# Swaps on a Three-Helix Minibinder for a C-Type Lectin Domain

The target is a C-type lectin domain-containing protein from the Atherinomorphae, a group of fishes.

Target sequence: MASGFQLVLILGFITMTAEAGPVPNSAACPPGWTQLGSRCFVFYFSPRTWSDAEAFCISIGGNLASVHTNEENDFLSDMVVRDTGSPSITWTGGHDAITEGQWMWSDGSKFDYSAFALGQPDNYQQTENCLEMNYGGNKWNDRPCTQPWPFVCAKKSLKPPTIC

Starting binder, the first incumbent: FEFSESFTDEEVLELVDELQEEQGNSPEMKEFYRNFSKKNKELLYDEEGLYKHYRKFLKAFYSQ

Here is the predicted structure of the unmutated complex.
Amino acid sequence: MASGFQLVLILGFITMTAEAGPVPNSAACPPGWTQLGSRCFVFYFSPRTWSDAEAFCISIGGNLASVHTNEENDFLSDMVVRDTGSPSITWTGGHDAITEGQWMWSDGSKFDYSAFALGQPDNYQQTENCLEMNYGGNKWNDRPCTQPWPFVCAKKSLKPPTIC
Amino acid sequence: FEFSESFTDEEVLELVDELQEEQGNSPEMKEFYRNFSKKNKELLYDEEGLYKHYRKFLKAFYSQ
């Protein structure tokens, strides 16, 4: 490394910057997105079919939102209420289009939590069933993927929420 | 721009989508849609109501 010792001595100045504390670019989400944990979420009120909504979320660096806890489910329902004034029907990233009855998230995360309303999913028409939130309150339902609904995108935060 | 009642359901959704892409995340658009949506939420439970909802939205937006 050329000039390493001189750089190190000049880096005595860098040592001062290292002790300046964490840089606030730990802002974990872009403007307009809302953080929960290690993820950022945004609601879009324009309705799209499930596949068009997923393509849109991908185009901005994310996926349709996956949901893994009651806290996340309540947070997303509240975000939709904040943005629309009611718990409006909203696409998530859930689907069983590959194998009927085997639900998956489009972002590839484990389907390890469920809030389907009682008697759901029923897959009445058995084509690319897709998961909506805010059915009968904060519960889930399956719907034909070709119906256009508002949707929520999610992506990983730019930095995990840490204090260090 | 002048919204027409003769637009098809598909054209209505395309216009809403274009509007969302152009200004949908602005604080002004979010507030406008939220206030509109609160007054008209009874239509957003099936597909027929969805198209009617967004037709009303466009009419309200472009009459401002």
């Amino acid at each position: 490394m050329a000039s390493g010792f001189q750089l190190v001595l000049i880096l005595g100045f860098i040592t001062m910057t290292a002790e300046a504390g964490p840089v606030p670019n730990s802002a974990a989400c872009p403007p307009g997105w809302t953080q929960l944990g290690s993820r950022c979420f945004v609601f879009y009120f324009s309705p799209r079919t499930w596949s068009d909504a997923e393509a849109f979320c991908i185009s901005i660096g994310g996926n349709l939102a996956s949901v893994h806890t009651n806290e996340e489910n309540d947070f997303l329902s509240d975000m939709v209420v904040r943005d629309t004034g009611s718990p409006s029907i909203t696409w998530t990233g859930g689907h069983d289009a590959i194998t009927e009855g085997q639900w998956m998230w489009s972002d590839g995360s484990k389907f390890d939590y469920s809030a389907f309303a009682l008697g759901q999913p029923d897959n009445y028409q058995q084509t690319e069933n897709c998961l909506e939130m805010n059915y009968g309150g904060n519960k889930w339902n399956d719907r034909p993927c070709t119906q256009p609904w508002p949707f929520v995108c999610a992506k990983k935060s730019l930095k995990p929420p840490t204090i260090c | 721009f002048e919204f027409s009642e003769s637009f098809t359901d598909e054209e209505v959704l395309e216009l809403v989508d274009e509007l969302q892409e152009e200004q949908g995340n602005s604080p002004e658009m979010k507030e406008f849609y939220r206030n509109f949506s609160k007054k008209n939420k009874e239509l957003l439970y099936d597909e027929e109501g969805l198209y009617k909802h967004y037709r009303k939205f466009l009419k309200a937006f472009y009459s401002q």

Structures and outcomes alike are computed, from modelled complexes and their interfaces; none was measured in an experiment.

**Candidate 1.** Given Asp17Tyr, Leu44Asp and Asp46Ser together, the model would expect binding that is much diminished, so the starting design remains the incumbent. In helix 1, the binder's Asp17 hydrogen-bonds to target Ser46 and forms a salt bridge with target Arg48; Tyr17 keeps a hydrogen bond to Arg48 but has no charge to pair with it. In the loop before helix 3, Leu44 packs against target Trp149, and Asp44 makes no lasting contact. Residue 46, in the same loop, only grazes Trp149 either way. Losing a charge pair and a greasy contact probably hurts, but the three swaps cannot be separated.

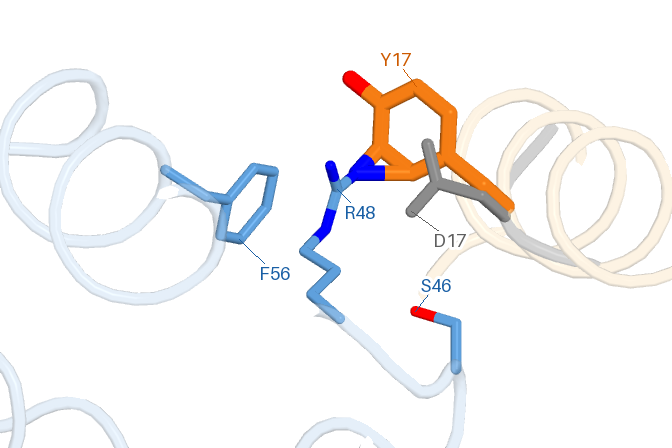
Asp17Tyr, with the old side chain in gray, the new one in orange and target residues Ser46, Arg48 and Phe56 in blue. Only one of the repeated predictions is pictured each time, with dashes for its possible hydrogen bonds; some don't hold up in repeat predictions, and the text doesn't count them.

**Candidate 2.** Scored: Lys38Leu, alone. Verdict: a large predicted loss, and the incumbent stays. Lys38 sits in helix 2, where it lies against target Gly85. With leucine the model gives no pose that can be trusted, so there are no new contacts to read. The swap trades a long, positively charged side chain for a shorter, greasy one, and the loss of charge may matter here.

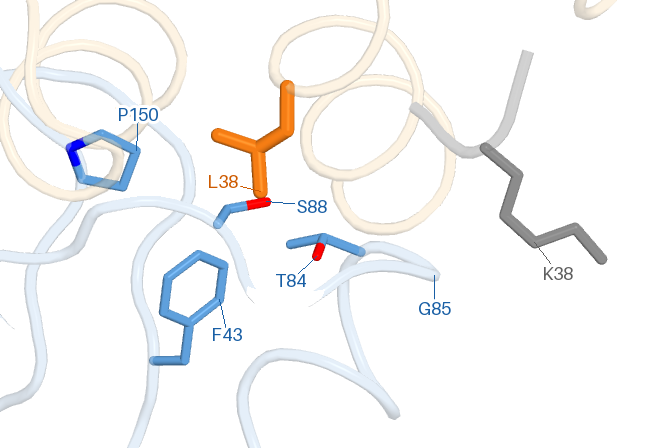
Lys38Leu, laid onto the earlier design's pose, near target Thr84, Gly85 and Pro150.

**Candidate 3.** When Glu10Lys, Met29Phe and Tyr54Phe are modelled together, the complex with the target is essentially unaffected, and the incumbent is kept. Residue 10, in helix 1, has no steady target contact before or after. In helix 2, Phe29 packs on target Phe45 as Met29 did. In helix 3, Tyr54 bonds through its side chain to the backbone of Phe45 and packs on target Pro47; Phe54 gives up that bond but packs on both residues. A polar contact exchanged for a greasy one could roughly balance out.

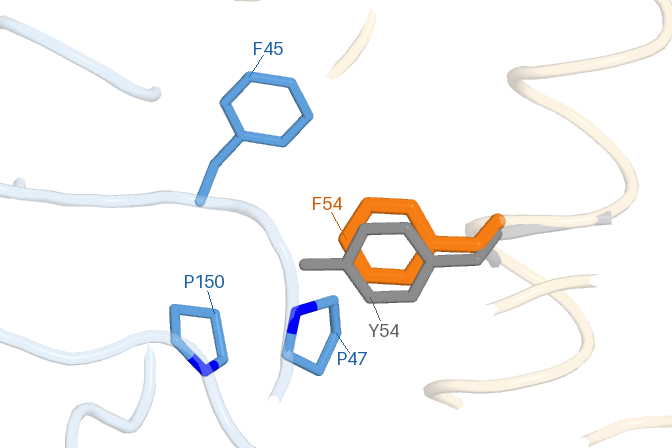
Tyr54Phe, with target Phe45, Pro47 and Pro150.

**Candidate 4.** The affinity of the variant with Ser6Asp, Asp17Glu and Glu47Asp is estimated to be lower than that of the incumbent, which stays in place. Residue 6, in the loop before helix 1, touches nothing steadily in either form. Glu17 still lies against target Arg48, but the salt bridge and the bond to Ser46 are no longer seen. In helix 3, Glu47 packs on target Pro148, while the shorter Asp47 merely brushes Gln147 and Trp149. Glutamate carries the same charge as aspartate, so side-chain length may be what counts at position 17, though the three swaps came together.

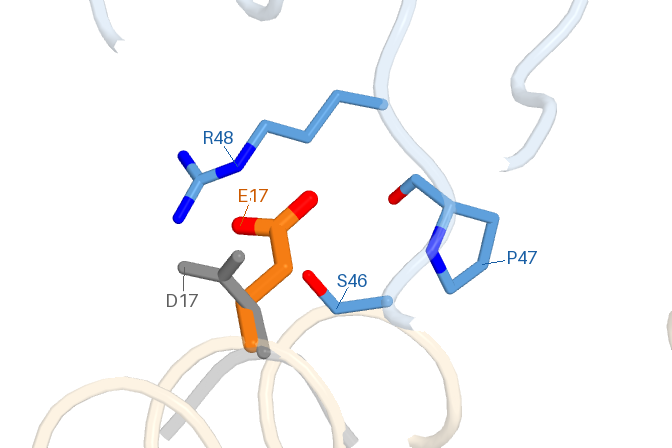
Asp17Glu, with target Ser46, Pro47 and Arg48.

**Candidate 5.** Given Phe57Ile, the model would expect binding that is improved, so this single swap is carried forward in a new incumbent. Phe57, in helix 3, packs on target Phe45; Ile57 makes no steady contact at all. The binder's Glu21 also loses its salt bridge with Arg48. In return, Leu13 now packs on Pro47, Leu19 on Phe45 and Lys30 on Asp83. Smaller isoleucine may let the other helices settle closer, but the contacts alone do not establish why a lost aromatic contact should help.

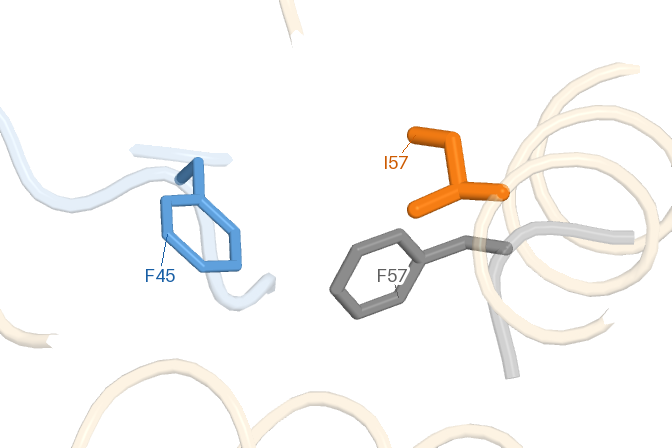
Phe57Ile, with target Phe45.

**Candidate 6.** Scored: Asn25Gln, alone, on the new incumbent. Verdict: a plain predicted loss, and Asn25 is retained. The residue sits in the loop between helices 1 and 2, where asparagine grazes target Gly32, Val42 and Phe43, and glutamine grazes Tyr44 instead. Both are polar and uncharged, so the local change is small. Further off, Leu19 loses its packing on Phe45, and Lys30 loses its salt bridge with Asp83. Those losses, more than anything at position 25 itself, may explain the result.

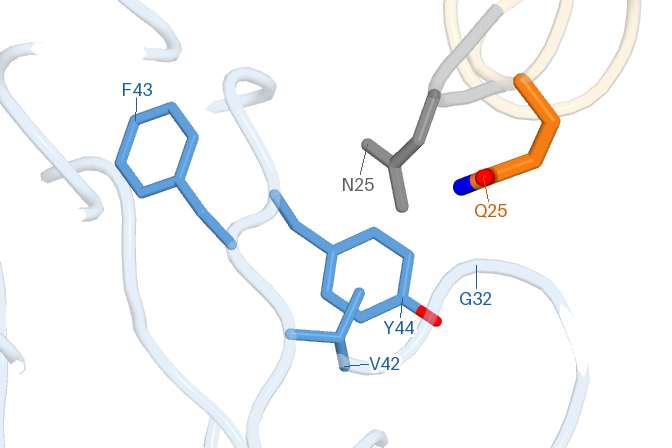
Asn25Gln, with target Gly32, Val42, Phe43 and Tyr44.

**Candidate 7.** When Leu13Phe, Tyr45Thr and His53Phe are modelled together, the complex with the target is strongly destabilized, and none is adopted. Phe13, in helix 1, packs on target Pro47 and Pro148 just as Leu13 did. In the loop before helix 3, Tyr45 makes a hydrogen bond from its own backbone to target Arg143; Thr45 loses it and only skims Ile89, Arg143 and Trp149. Residue 53, in helix 3, has no steady contact in either form. Threonine lacks tyrosine's large aromatic ring, a likely handicap, but the trio leaves the blame shared.

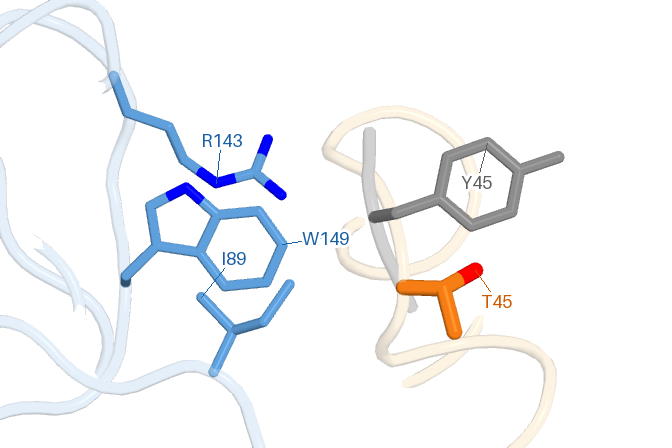
Tyr45Thr, with target Ile89, Arg143 and Trp149.

**Candidate 8.** The affinity of the Leu13Phe variant, now tested alone, is estimated to be far lower than that of the incumbent, which is unchanged. Leu13 packs on target Pro47 and Pro148. This time the model offers no dependable pose for phenylalanine, so its contacts cannot be compared. Both side chains are greasy, which makes the bulk of the ring a plausible problem. The swap is enough by itself for a large predicted loss, whatever its companions contributed in the previous candidate.

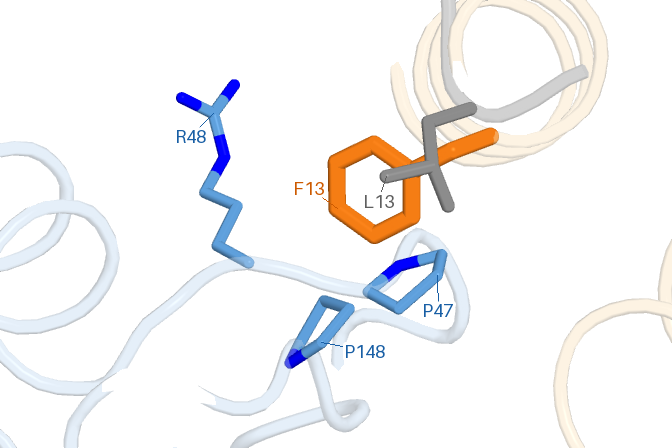
Leu13Phe, laid onto the earlier design's pose, near target Pro47, Arg48 and Pro148.

**Candidate 9.** Given Asn25Gln, Met29Phe and Tyr54Phe together, the model would expect binding that is improved, and all three join Phe57Ile in a new incumbent. Gln25 still only grazes target Gly32 and Val42. Phe29 keeps the packing on Phe45, and Phe54 again drops the bond to Phe45's backbone while packing on both Phe45 and Pro47. More aromatic surface against Phe45 may help. Asn25Gln alone was predicted to be worse, so it does not explain the gain by itself; how the three share the credit is unresolved.

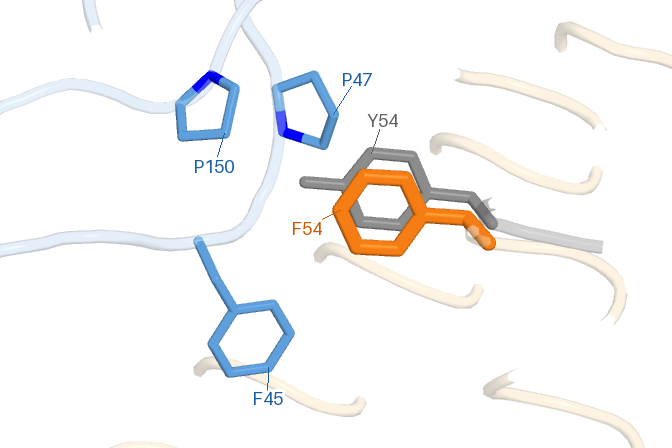
Tyr54Phe, with target Phe45, Pro47 and Pro150.

**Candidate 10.** Scored: Glu11Gln, Gln23His and Glu48Lys, together. Verdict: a large predicted loss, so the incumbent holds. Residues 11 and 23 are in helix 1 and residue 48 is in helix 3; none has a steady target contact before or after. The visible changes lie elsewhere. Lys30 loses its salt bridge with target Asp83, while Asp17 gains a hydrogen bond from its backbone to Ser46. The missing charge pair may contribute, but the contacts do not really account for so large a drop.

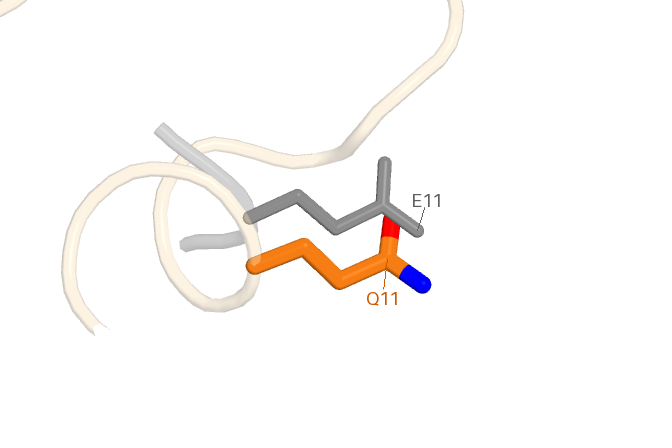
Glu11Gln, a position with no target residue close enough to be drawn.

**Candidate 11.** When Glu14Ala, Leu19Ile and Gln23His are modelled together, the complex with the target is destabilized, and the incumbent is kept. All three positions are in helix 1. Residues 14 and 23 make no steady contact in either form. Leu19 packs on target Phe45, whereas Ile19 only skims it. Leucine and isoleucine are equally greasy, so the difference in shape may be what weakens this contact, though its two companions were not tested apart.

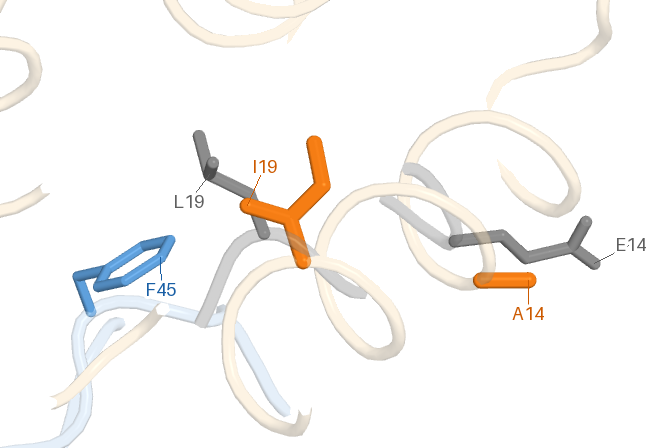
Leu19Ile and Glu14Ala, with target Phe45.

**Candidate 12.** The affinity of the variant with Phe7Tyr, Tyr45His and Glu48Lys is estimated to be far lower than that of the incumbent, which stays. Residue 7, in the loop before helix 1, and residue 48, in helix 3, have no steady target contact before or after. Tyr45 packs on target Ile89 and Tyr135 and bonds through its backbone to Arg143; His45 merely grazes Ile89, Arg143 and Trp149. Histidine's smaller, more polar ring may suit this patch less well, but three swaps are in play.

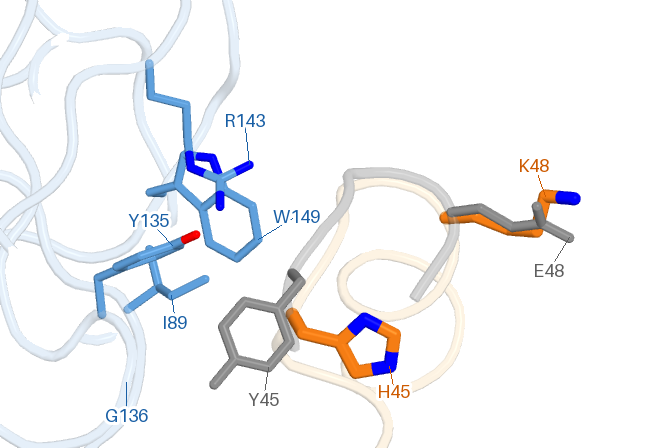
Tyr45His and Glu48Lys, with target Ile89, Tyr135, Arg143 and Trp149.

**Candidate 13.** Given Glu14Ala, Leu19Ile and Ala60Glu together, the model would expect binding that is much diminished, and nothing is carried forward. Residue 14 in helix 1 and residue 60 in helix 3 lack steady contacts throughout. Leu19's packing on target Phe45 disappears with isoleucine, and Ser37 in helix 2 no longer packs on Gly85. Weaker greasy contact with Phe45 is again a reasonable suspicion, but Ala60Glu also adds a charge whose effect is not isolated.

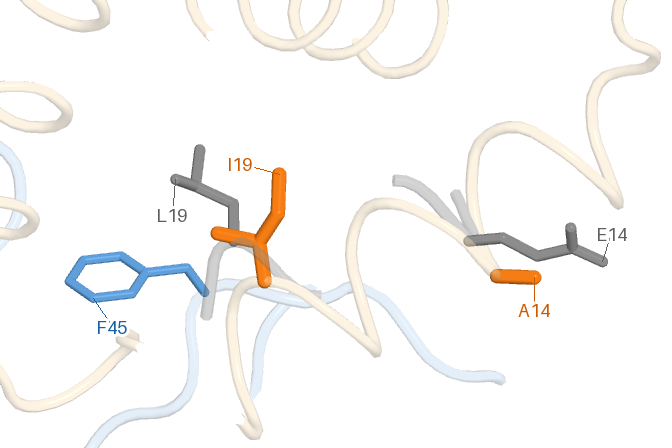
Leu19Ile and Glu14Ala, with target Phe45.

**Candidate 14.** Scored: Phe29Ser, Tyr33Glu and Arg34Ala, together. Verdict: a large predicted loss, and the incumbent remains. All three sit in helix 2. Phe29 packs on target Phe45; Tyr33 packs on Phe45 and Thr84; Arg34 bonds through its side chain to the backbone of Arg82 and packs on Gly85. No reliable pose emerges for the variant, so the new contacts are unknown. Replacing two aromatic rings with polar or charged groups, and removing arginine's bonding group, plausibly strips this helix of its grip.

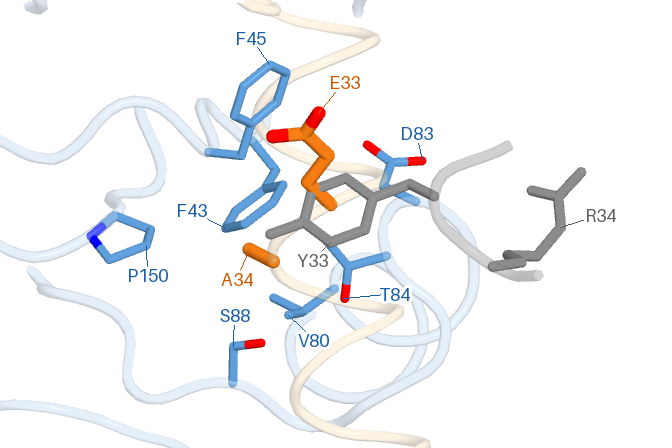
Arg34Ala and Tyr33Glu, laid onto the earlier design's pose, near target Phe45, Asp83 and Thr84.

**Candidate 15.** When Tyr33Phe is modelled alone, the complex with the target is strongly destabilized, and Tyr33 is retained. Phe33 still packs on target Phe45 and Thr84. Elsewhere, Leu13 loses Pro148, Val16 loses Pro47 and Ser37 loses Gly85. The swap removes only a hydroxyl, so that polar group seems to matter, yet no hydrogen bond from it to the target is seen. Its role remains unexplained.

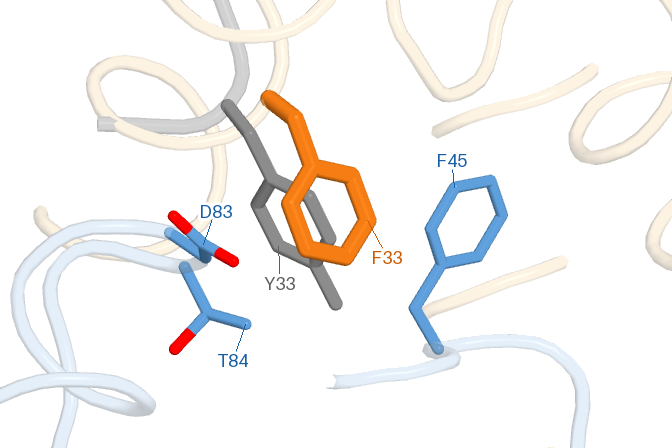
Tyr33Phe, with target Phe45, Asp83 and Thr84.

**Candidate 16.** The affinity of the Tyr45His variant, with no other swap, is estimated to be far lower than that of the incumbent, which stands. The packing on target Ile89 and Tyr135 and the backbone bond to Arg143 give way to light touches on Ile89, Arg143 and Trp149. Lys30 also loses its salt bridge with Asp83. An aromatic ring alone does not seem to be enough here; tyrosine's larger one may fill the site better.

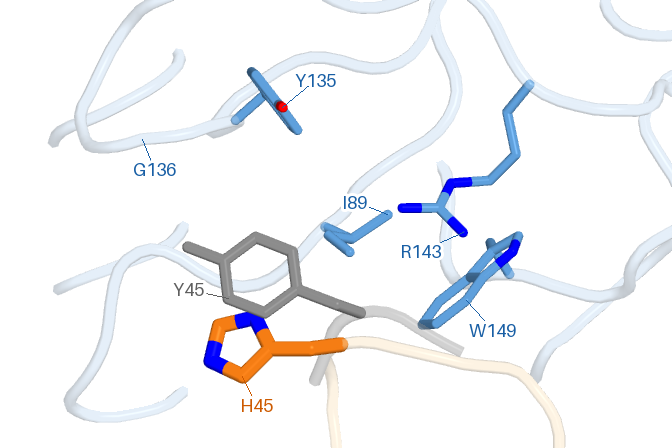
Tyr45His, with target Ile89, Tyr135, Arg143 and Trp149.

The overall best is therefore the incumbent from candidate 9, carrying Asn25Gln, Met29Phe, Tyr54Phe and Phe57Ile. It is predicted to bind far better than the starting design.

Final binder sequence: FEFSESFTDEEVLELVDELQEEQGQSPEFKEFYRNFSKKNKELLYDEEGLYKHFRKILKAFYSQ

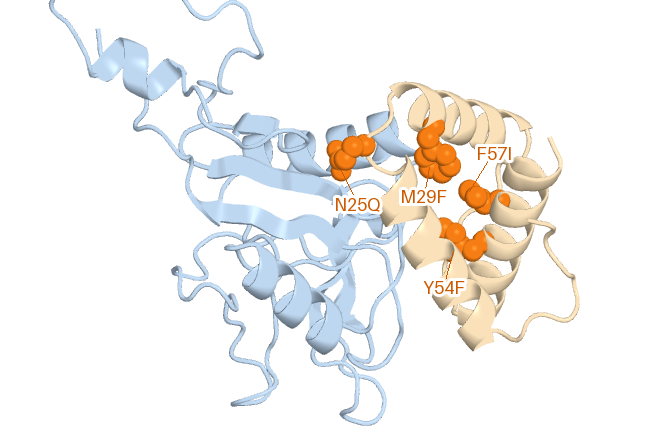
The whole final complex, with the target in pale blue, the binder in pale orange and the side chains that differ from the start as orange spheres.

What does this target want from a binder? The predictions favor a greasy surface around target Phe45 and Pro47, supplied by Leu13, Val16, Leu19, Phe29, Leu50 and Phe54. Leucine is clearly preferred to phenylalanine at 13; its advantage over isoleucine at 19 is likely but was only seen among other swaps. Phenylalanine at 29 and 54 looks acceptable, and helpful in the right company. At 57, isoleucine is favored over phenylalanine, even though it gives up a contact.

Around that core, the predictions favor matched charge and polarity: aspartate at 17 facing Arg48, lysine at 30 facing Asp83, and Gln20, Arg34 and Ser37 bonding to the target's backbone. Lysine at 38 should not become leucine. Tyrosine is strongly favored at both 33 and 45, where even the close relatives phenylalanine and histidine, respectively, are predicted to cost a great deal.

Avoid, then, trimming these tyrosines, enlarging Leu13 or discarding charges that face the target. Treat positions without target contacts cautiously too: groups of swaps there came with predicted losses that the contacts do not explain.